# Mutating a nanobody against a bacterial endonuclease

The surface covered by this nanobody lay near the C-terminus of an endonuclease from the Bacteroidota/Chlorobiota group, where a helix ended and ran into a loop. It offered acidic and amide side chains, a proline and exposed backbone.

Target sequence: MPYYVYITTNPGRSTLFIGMSDNLCEQLNEHYKNRGDRQTFPGRYYCYKLIYYETYKTAQKAIEREKELKKWSHKKKKTLIENENPQWEFINYL

Starting nanobody: QVQLQESGGGLVQAGGSLRLSCAGSGRTSSISSMAWFRQAPGKEREFVSSIRLSGGTTVYRDSVKGRFTIARDNAANAVYLQMNSLKPEDTAVYYCAAFGPIGYGRYWGQGTQVTVSS

Structure prediction before any mutation:
Amino acid sequence: MPYYVYITTNPGRSTLFIGMSDNLCEQLNEHYKNRGDRQTFPGRYYCYKLIYYETYKTAQKAIEREKELKKWSHKKKKTLIENENPQWEFINYL
Amino acid sequence: QVQLQESGGGLVQAGGSLRLSCAGSGRTSSISSMAWFRQAPGKEREFVSSIRLSGGTTVYRDSVKGRFTIARDNAANAVYLQMNSLKPEDTAVYYCAAFGPIGYGRYWGQGTQVTVSS
Repeated sequence: MPYYVYITTNPGRSTLFIGMSDNLCEQLNEHYKNRGDRQTFPGRYYCYKLIYYETYKTAQKAIEREKELKKWSHKKKKTLIENENPQWEFINYL
Repeated sequence: QVQLQESGGGLVQAGGSLRLSCAGSGRTSSISSMAWFRQAPGKEREFVSSIRLSGGTTVYRDSVKGRFTIARDNAANAVYLQMNSLKPEDTAVYYCAAFGPIGYGRYWGQGTQVTVSS
């Protein structure tokens, strides 16, 4: 069962959220349901649109990657996305 | 399985213009978008512009917006990059790239040198 490290954004593509999950589809549904919930970052900033993800065989490797990405500047995260998804397309299929 | 061939690179004076072309061959039916990237010596490769083959939606790096235009050739699996008002900082090897749907792969050309002299 893969572990996902992923990036979501708001519909306007201005704010990025880094997360990890072992069930990405369910996690994305939760982000969508929680939009507008100011108690969480993805809720407060409407980051429910998936634009990038990576898969890992172990939770340990996924956790390490998530920590790395969370330390990156906005510009560095944009570069990662541009390298794999230059159109910034929302990924609606998994 | 997709081959990309860039052309149109060269030496140009600052303020000048240059047009890059990228022709795709092979199994191009799986390609959904094409893009230009560039890499200056000692720097990481960076995104320049992309175009979605269906519908023609374009994206530009902020520093080239208004100066560069990406467009597709109606007659071929090809894209070009019109570069106007060139600056010395645009000097780089420019790479064409083609992307399938997310997770389905990407392809790179061999690159073409663009040199902008002051």

Every structure and every verdict on binding below came from computation, and none from measurement. Residues were numbered sequentially along each chain, without an antibody numbering scheme.

In the starting model, the nanobody's framework residues F37 and F47 rested against target E82, with F47 also reaching P86. CDR1 touched that proline, CDR2 gathered around target Q87 and E89, and CDR3 stretched across the target from N83 to Y93. Each mutant was built on the current lead, initially this starting design, and compared with it.

## I51Q and R106N

The binder's I51, in CDR2, only grazed target Q87. Its R106, in CDR3, formed a salt bridge with target E84 and a hydrogen bond to the backbone of N83. Together, I51Q and R106N were expected to lower affinity sharply. The mutant could not be placed reliably on the target. Asparagine lacked the charge and reach of arginine, but either mutation could have been responsible.

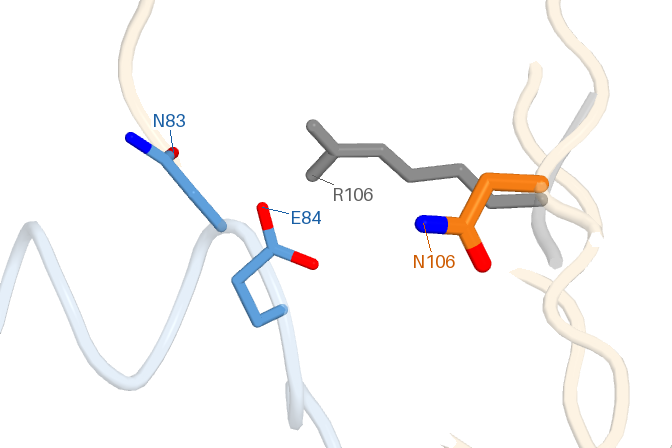
R106N near target N83 and E84, with the mutant laid onto the earlier pose, the old side chain gray, the new one orange and target residues blue. These views use one predicted model apiece and draw its polar contacts as dashes; only those that persist from model to model count as bonds in the text.

## S33Q and S50T

In the binder's CDR1, S33 brushed target Q87, while S50 in CDR2 lay against P86 and hydrogen-bonded to its backbone and to Q87. Where S33Q and S50T were made, predicted affinity fell steeply. No trustworthy binding mode emerged. Even threonine's extra methyl group may have crowded the snug serine site, although the longer glutamine was also a suspect.

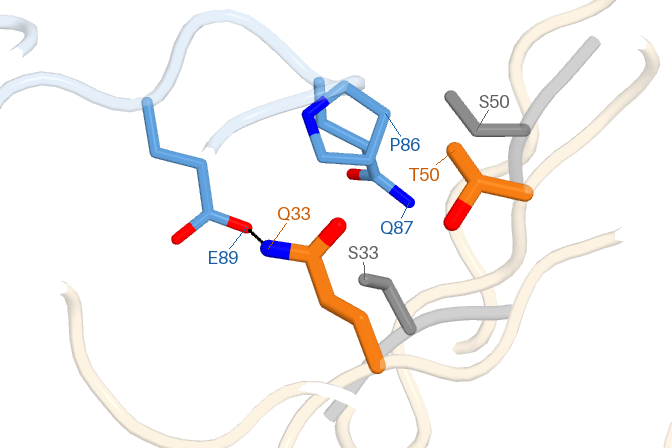
S50T and S33Q beside target P86, Q87 and E89.

## I102V and G103L

Both mutations fell in CDR3, where I102 touched target N85 and I91 and made a backbone hydrogen bond to Y93, and G103 had no lasting contact. Judged against the current lead, this mutant's modelled hold was firmer, and it became the lead.

V102 kept N85 and I91 and added E89, though the bond to Y93 disappeared, as did a contact between binder A35 and target P86. L103 settled against target Y52, Y53, E84 and I91. Covering this largely hydrophobic patch plausibly explained the gain, but the two mutations were not tested separately.

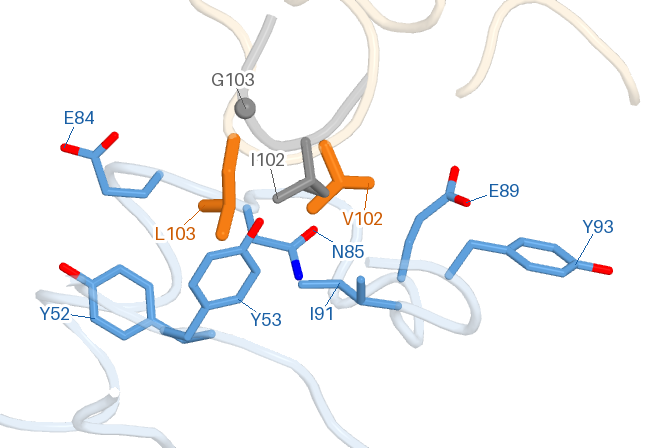
I102V and G103L among target Y52, Y53, E84, N85, E89, I91 and Y93.

## I51N

This mutation changed only the binder's I51, which had just a glancing contact with target Q87. As a result of I51N, computed affinity decreased greatly, and the model found no dependable pose. So marginal a contact could not explain the loss. In nanobodies this isoleucine usually points into the core, so a polar replacement may have unsettled CDR2.

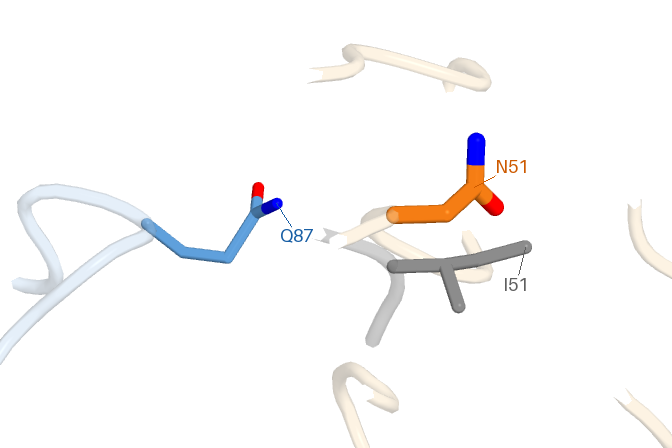
I51N next to target Q87.

## L103K

The binder's L103 sat against target Y52, Y53, E84 and I91. With L103K, the predicted hold on the target was essentially unchanged, and the lead kept its leucine.

The lysine still lay along Y53, hydrogen-bonded to its backbone and formed a salt bridge with E84. It gave up Y52 and I91, and binder V102 lost touch with target E89. New polar interactions apparently made up for the lost hydrophobic contact.

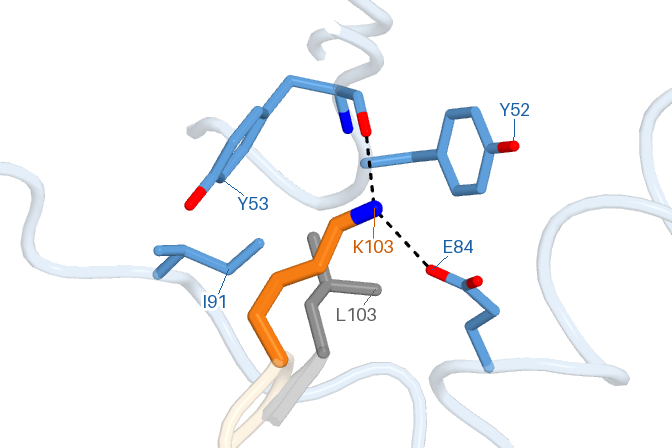
L103K with target Y52, Y53, E84 and I91.

## S50L and R52F

In CDR2, S50 hydrogen-bonded to target P86 and Q87, while the binder's R52 leaned on Q87 and paired with E89. These mutations probably left the nanobody binding far less tightly, according to a prediction that gave no credible pose. Leucine and phenylalanine could supply neither the hydroxyl nor the positive charge, a likely handicap on this polar loop, though their separate effects were unknown.

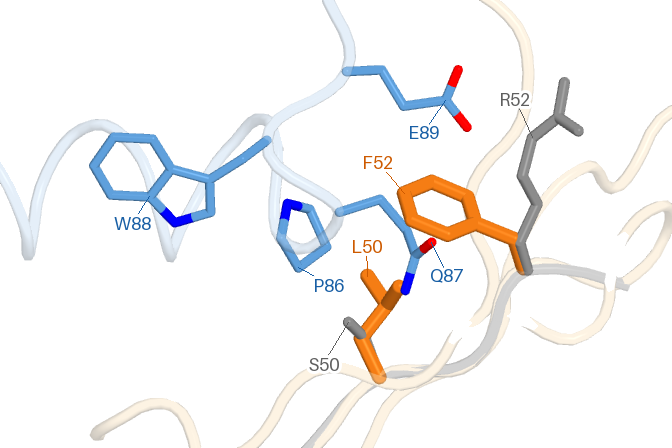
R52F and S50L near target P86, Q87, W88 and E89, with the mutant laid onto the earlier pose.

## Y104R

Y104, in the binder's CDR3, made no consistent contact with the target. Y104R was expected to raise affinity, and this mutant took over as the lead, carrying V102 and L103 with it. The arginine merely skimmed target Y93, so contacts did not account for the improvement. Added positive charge near an acidic surface was one possible reason.

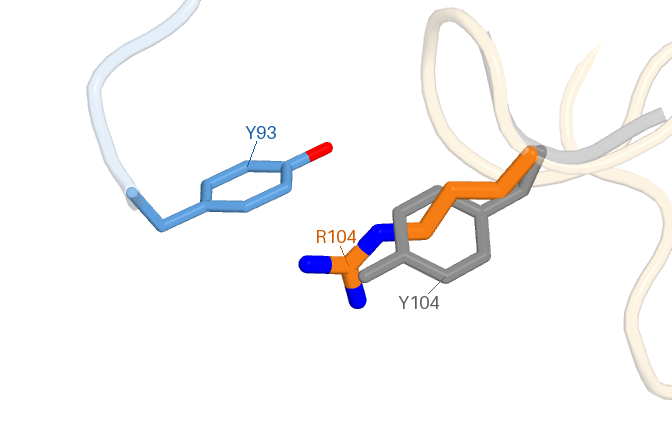
Y104R near target Y93.

## G55L and L103E

G55 in the binder's CDR2 stayed clear of the target, whereas L103 covered target Y52, Y53, E84 and I91. Where G55L and L103E were made, predicted affinity dropped a long way, and no convincing complex formed. A glutamate at 103 may have been repelled by target E84, with which lysine had paired. Losing a flexible glycine could also have strained CDR2.

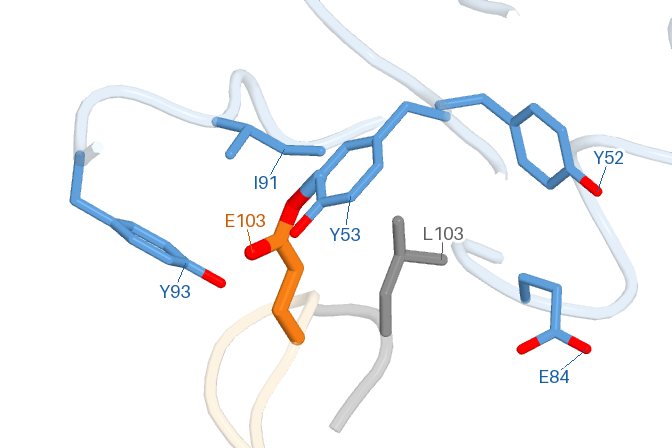
L103E with target Y52, Y53, E84, I91 and Y93.

## F99R

The ring of the binder's F99, in CDR3, rested on target E84 and P86. Against the current lead, the F99R mutant's computed hold was much looser, and its position on the target was uncertain. A nearby glutamate was thus no guarantee that a positive charge would help. The site seemed to need an aromatic ring, whose flat face suits proline.

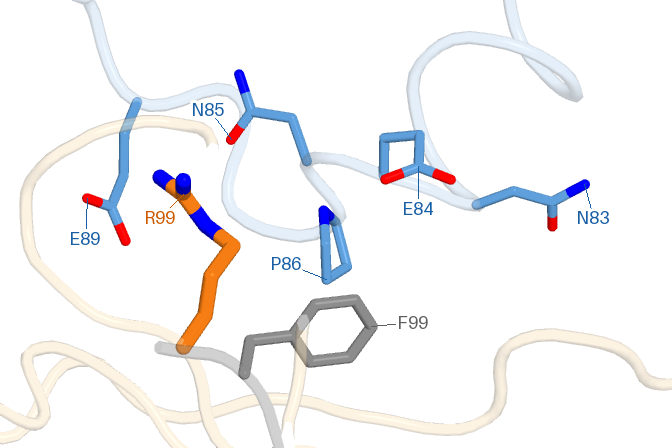
F99R among target N83, E84, N85, P86 and E89.

## L103E and R106N

Both binder residues touched target E84: L103 as part of the patch with Y52, Y53 and I91, and R106 through a salt bridge, alongside its hydrogen bond to N83. As a result of L103E and R106N, predicted affinity decreased severely. The model could not settle on a pose. Adding an acid and removing a base probably made CDR3 a poor match for E84, although neither mutation was ever tested alone.

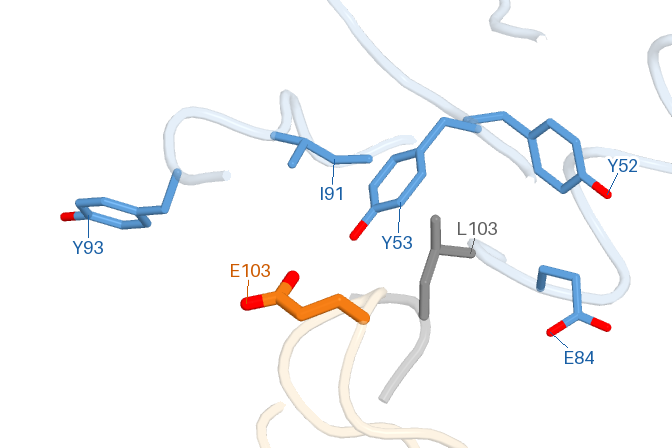
L103E beside target Y52, Y53, E84, I91 and Y93.

## A35G and V102I

In the current lead, A35 of CDR1 again touched target P86, and V102 met N85, E89 and I91. With A35G and the return to isoleucine at 102, the modelled hold loosened markedly.

G35 lost the proline contact, while I102 reached the same target residues as valine had. That pointed toward the missing alanine methyl group, or glycine's extra flexibility, but a subtler cost from isoleucine could not be excluded.

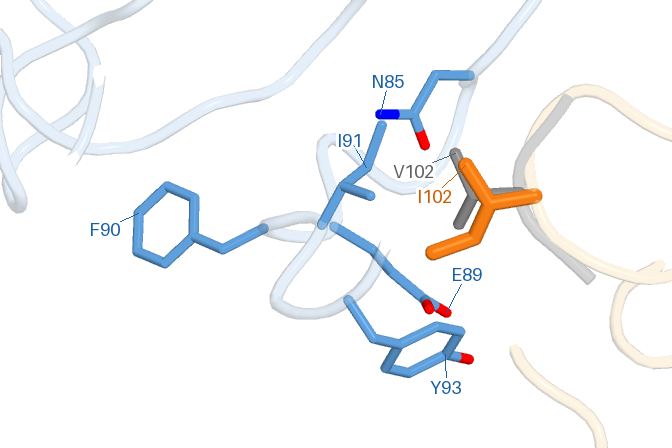
V102I with target N85, E89, F90, I91 and Y93.

## R52K

The binder's R52 lay against target Q87 and E89 and formed a salt bridge with the latter. R52K probably left the nanobody binding about as tightly in the model, and the lead retained arginine. Lysine reproduced the contacts, salt bridge included, suggesting that a long, positively charged side chain mattered more than arginine's particular shape.

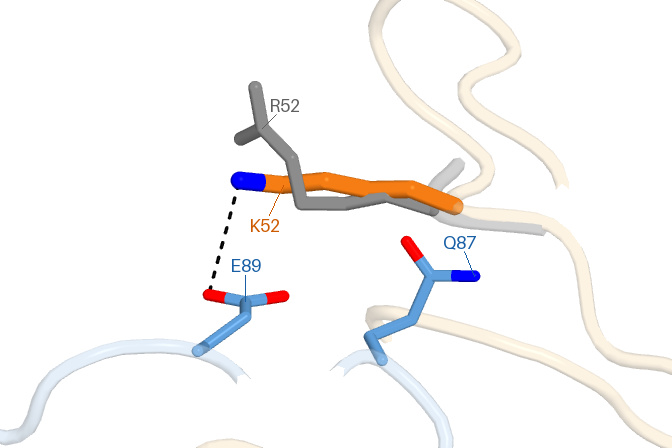
R52K facing target Q87 and E89.

## S50D

The binder's S50 nestled against target P86, hydrogen-bonding to its backbone and to Q87. S50D was expected to lower affinity drastically, and no reliable docked arrangement was found. Aspartate was bulkier, charged and unable to donate a hydrogen bond to a backbone carbonyl. Along with the threonine and leucine mutants, this suggested a tight site suited to serine.

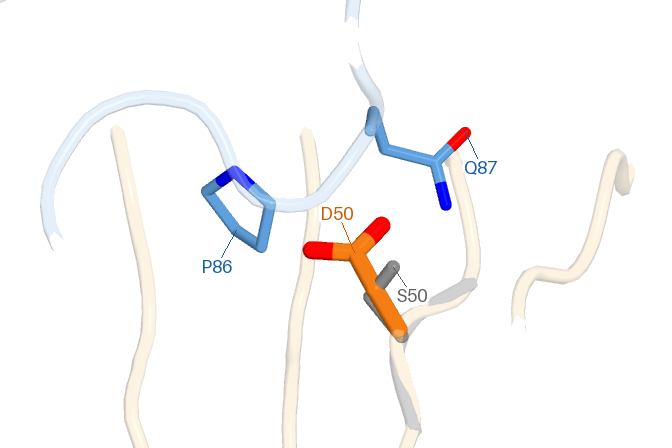
S50D near target P86 and Q87, with the mutant laid onto the earlier pose.

## R52P

This mutation replaced the binder's R52, which touched target Q87 and was the salt-bridge partner of E89. Where R52P was made, computed affinity fell substantially. Proline still reached Q87 but lost E89 entirely. Since lysine had been tolerated, the missing charge was a likely cause, perhaps compounded by proline's constraint on the CDR2 backbone.

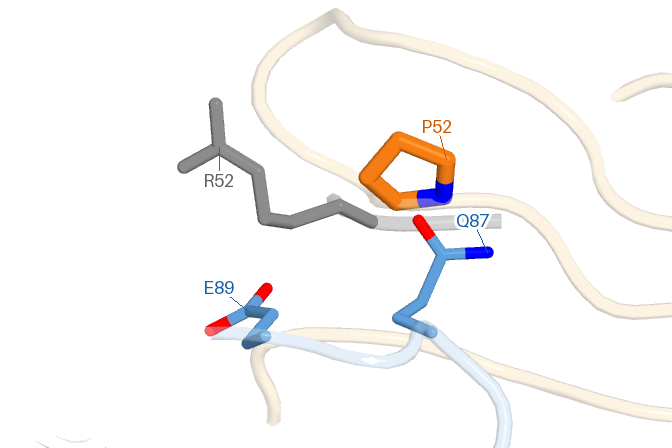
R52P with target Q87 and E89.

## V102H and R104L

In CDR3, V102 lay against target N85, E89 and I91, and R104 lightly touched Y93. Relative to the current lead, this mutant's predicted hold was far looser.

H102 made only a backbone hydrogen bond to E89, L104 had no persistent contact, and binder L103 came away from target Y52, Y53 and E84. The nanobody shifted, bringing its F37 to target P86, F47 to N83 and D62 to K78. These new contacts apparently could not replace the CDR3 packing, and the blame could not be assigned to one mutation.

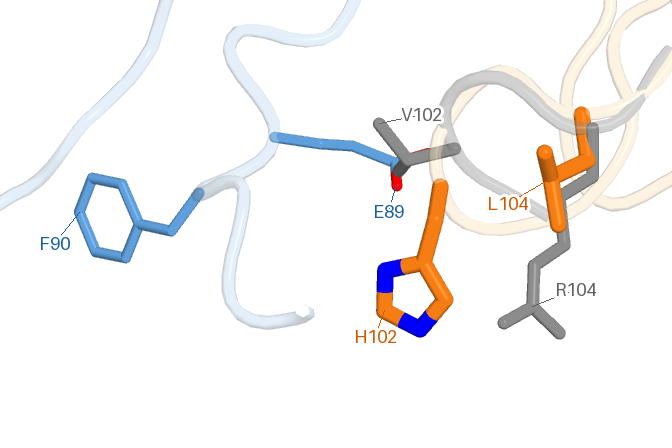
V102H and R104L with target E89 and F90, the old binder laid onto the new pose.

## F99Y and R106K

The binder's F99 rested on target E84 and P86, while R106 bonded to E84 and the backbone of N83. As a result of F99Y and R106K, predicted affinity increased, and both entered the lead.

Y99 preserved the ring contacts and now also touched N83, hydrogen-bonding to its backbone. K106 kept both of arginine's interactions, and binder F37 regained contact with target E82. The tyrosine hydroxyl was a plausible source of the gain, though lysine may have contributed.

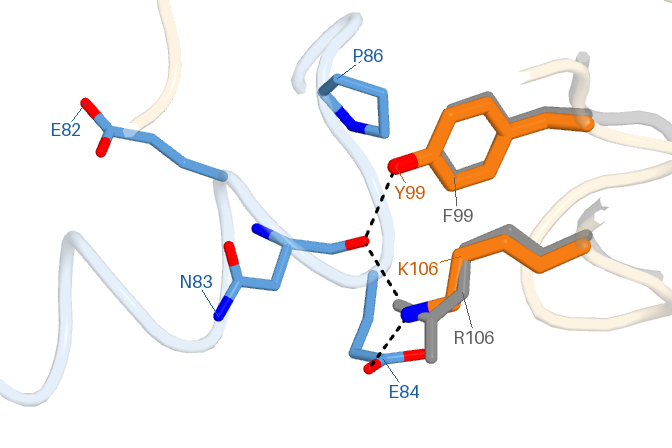
F99Y and R106K with target E82, N83, E84 and P86.

## A35D and I51W

The binder's A35 touched target P86, and I51 sat at the fringe of Q87. With A35D and I51W, the computed hold weakened greatly, leaving no believable pose. Aspartate may have put a charge against the nonpolar proline ring, and tryptophan may have been too large for the space isoleucine filled. Either could have sufficed.

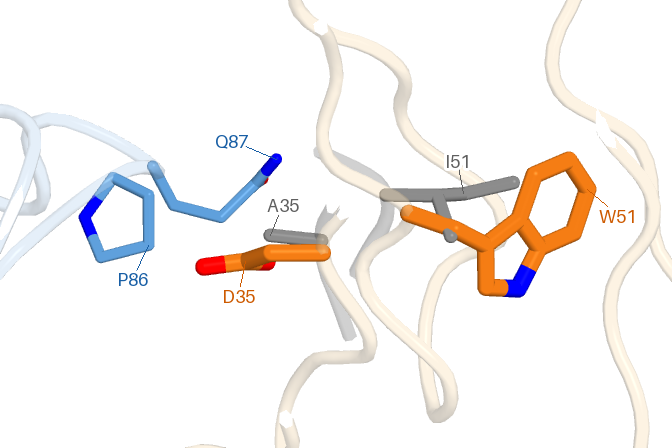
A35D and I51W near target P86 and Q87, with the mutant laid onto the earlier pose.

## The best design and what the target favored

The best design carried F99Y, I102V, G103L, Y104R and R106K, all in CDR3. It was predicted to bind far better than the starting nanobody, although its modelled interface was only moderately confident.

Final nanobody: QVQLQESGGGLVQAGGSLRLSCAGSGRTSSISSMAWFRQAPGKEREFVSSIRLSGGTTVYRDSVKGRFTIARDNAANAVYLQMNSLKPEDTAVYYCAAYGPVLRGKYWGQGTQVTVSS

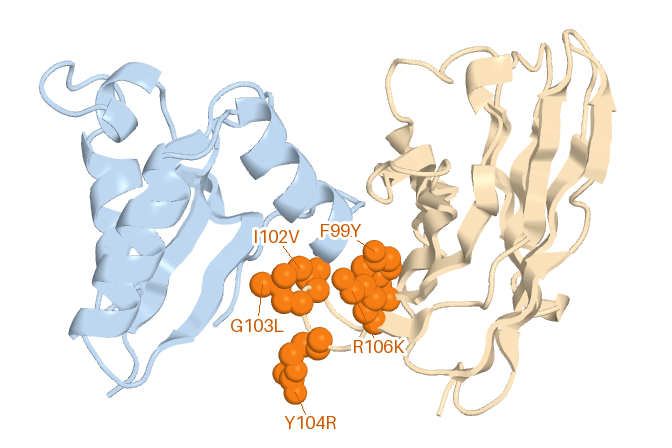
The whole final complex, with the target pale blue, the binder pale orange and side chains that differ from the start shown as orange spheres.

The predictions favored a binder that surrounded target P86 with a small alanine at 35 and aromatic rings at 47 and 99, with F37 beside the helix end. Tyrosine at 99 also reached the backbone of target N83. Serine at 50, supported by T57 and V59, engaged target Q87.

They also favored arginine or lysine at binder positions 52 and 106, facing target E89 and E84 respectively. A compact valine at 102 and leucine at 103 covered target I91 and the Y52 and Y53 patch, with lysine an equal alternative at 103. Arginine outperformed tyrosine at 104 despite little direct contact.

The clearest things to avoid, each predicted to be costly alone, were aspartate at binder position 50, asparagine at 51, proline at 52 and arginine at 99. Paired mutations added weaker warnings against enlarging S50, replacing A35, placing histidine at 102 or an acid at 103, and removing the positive charge at 106.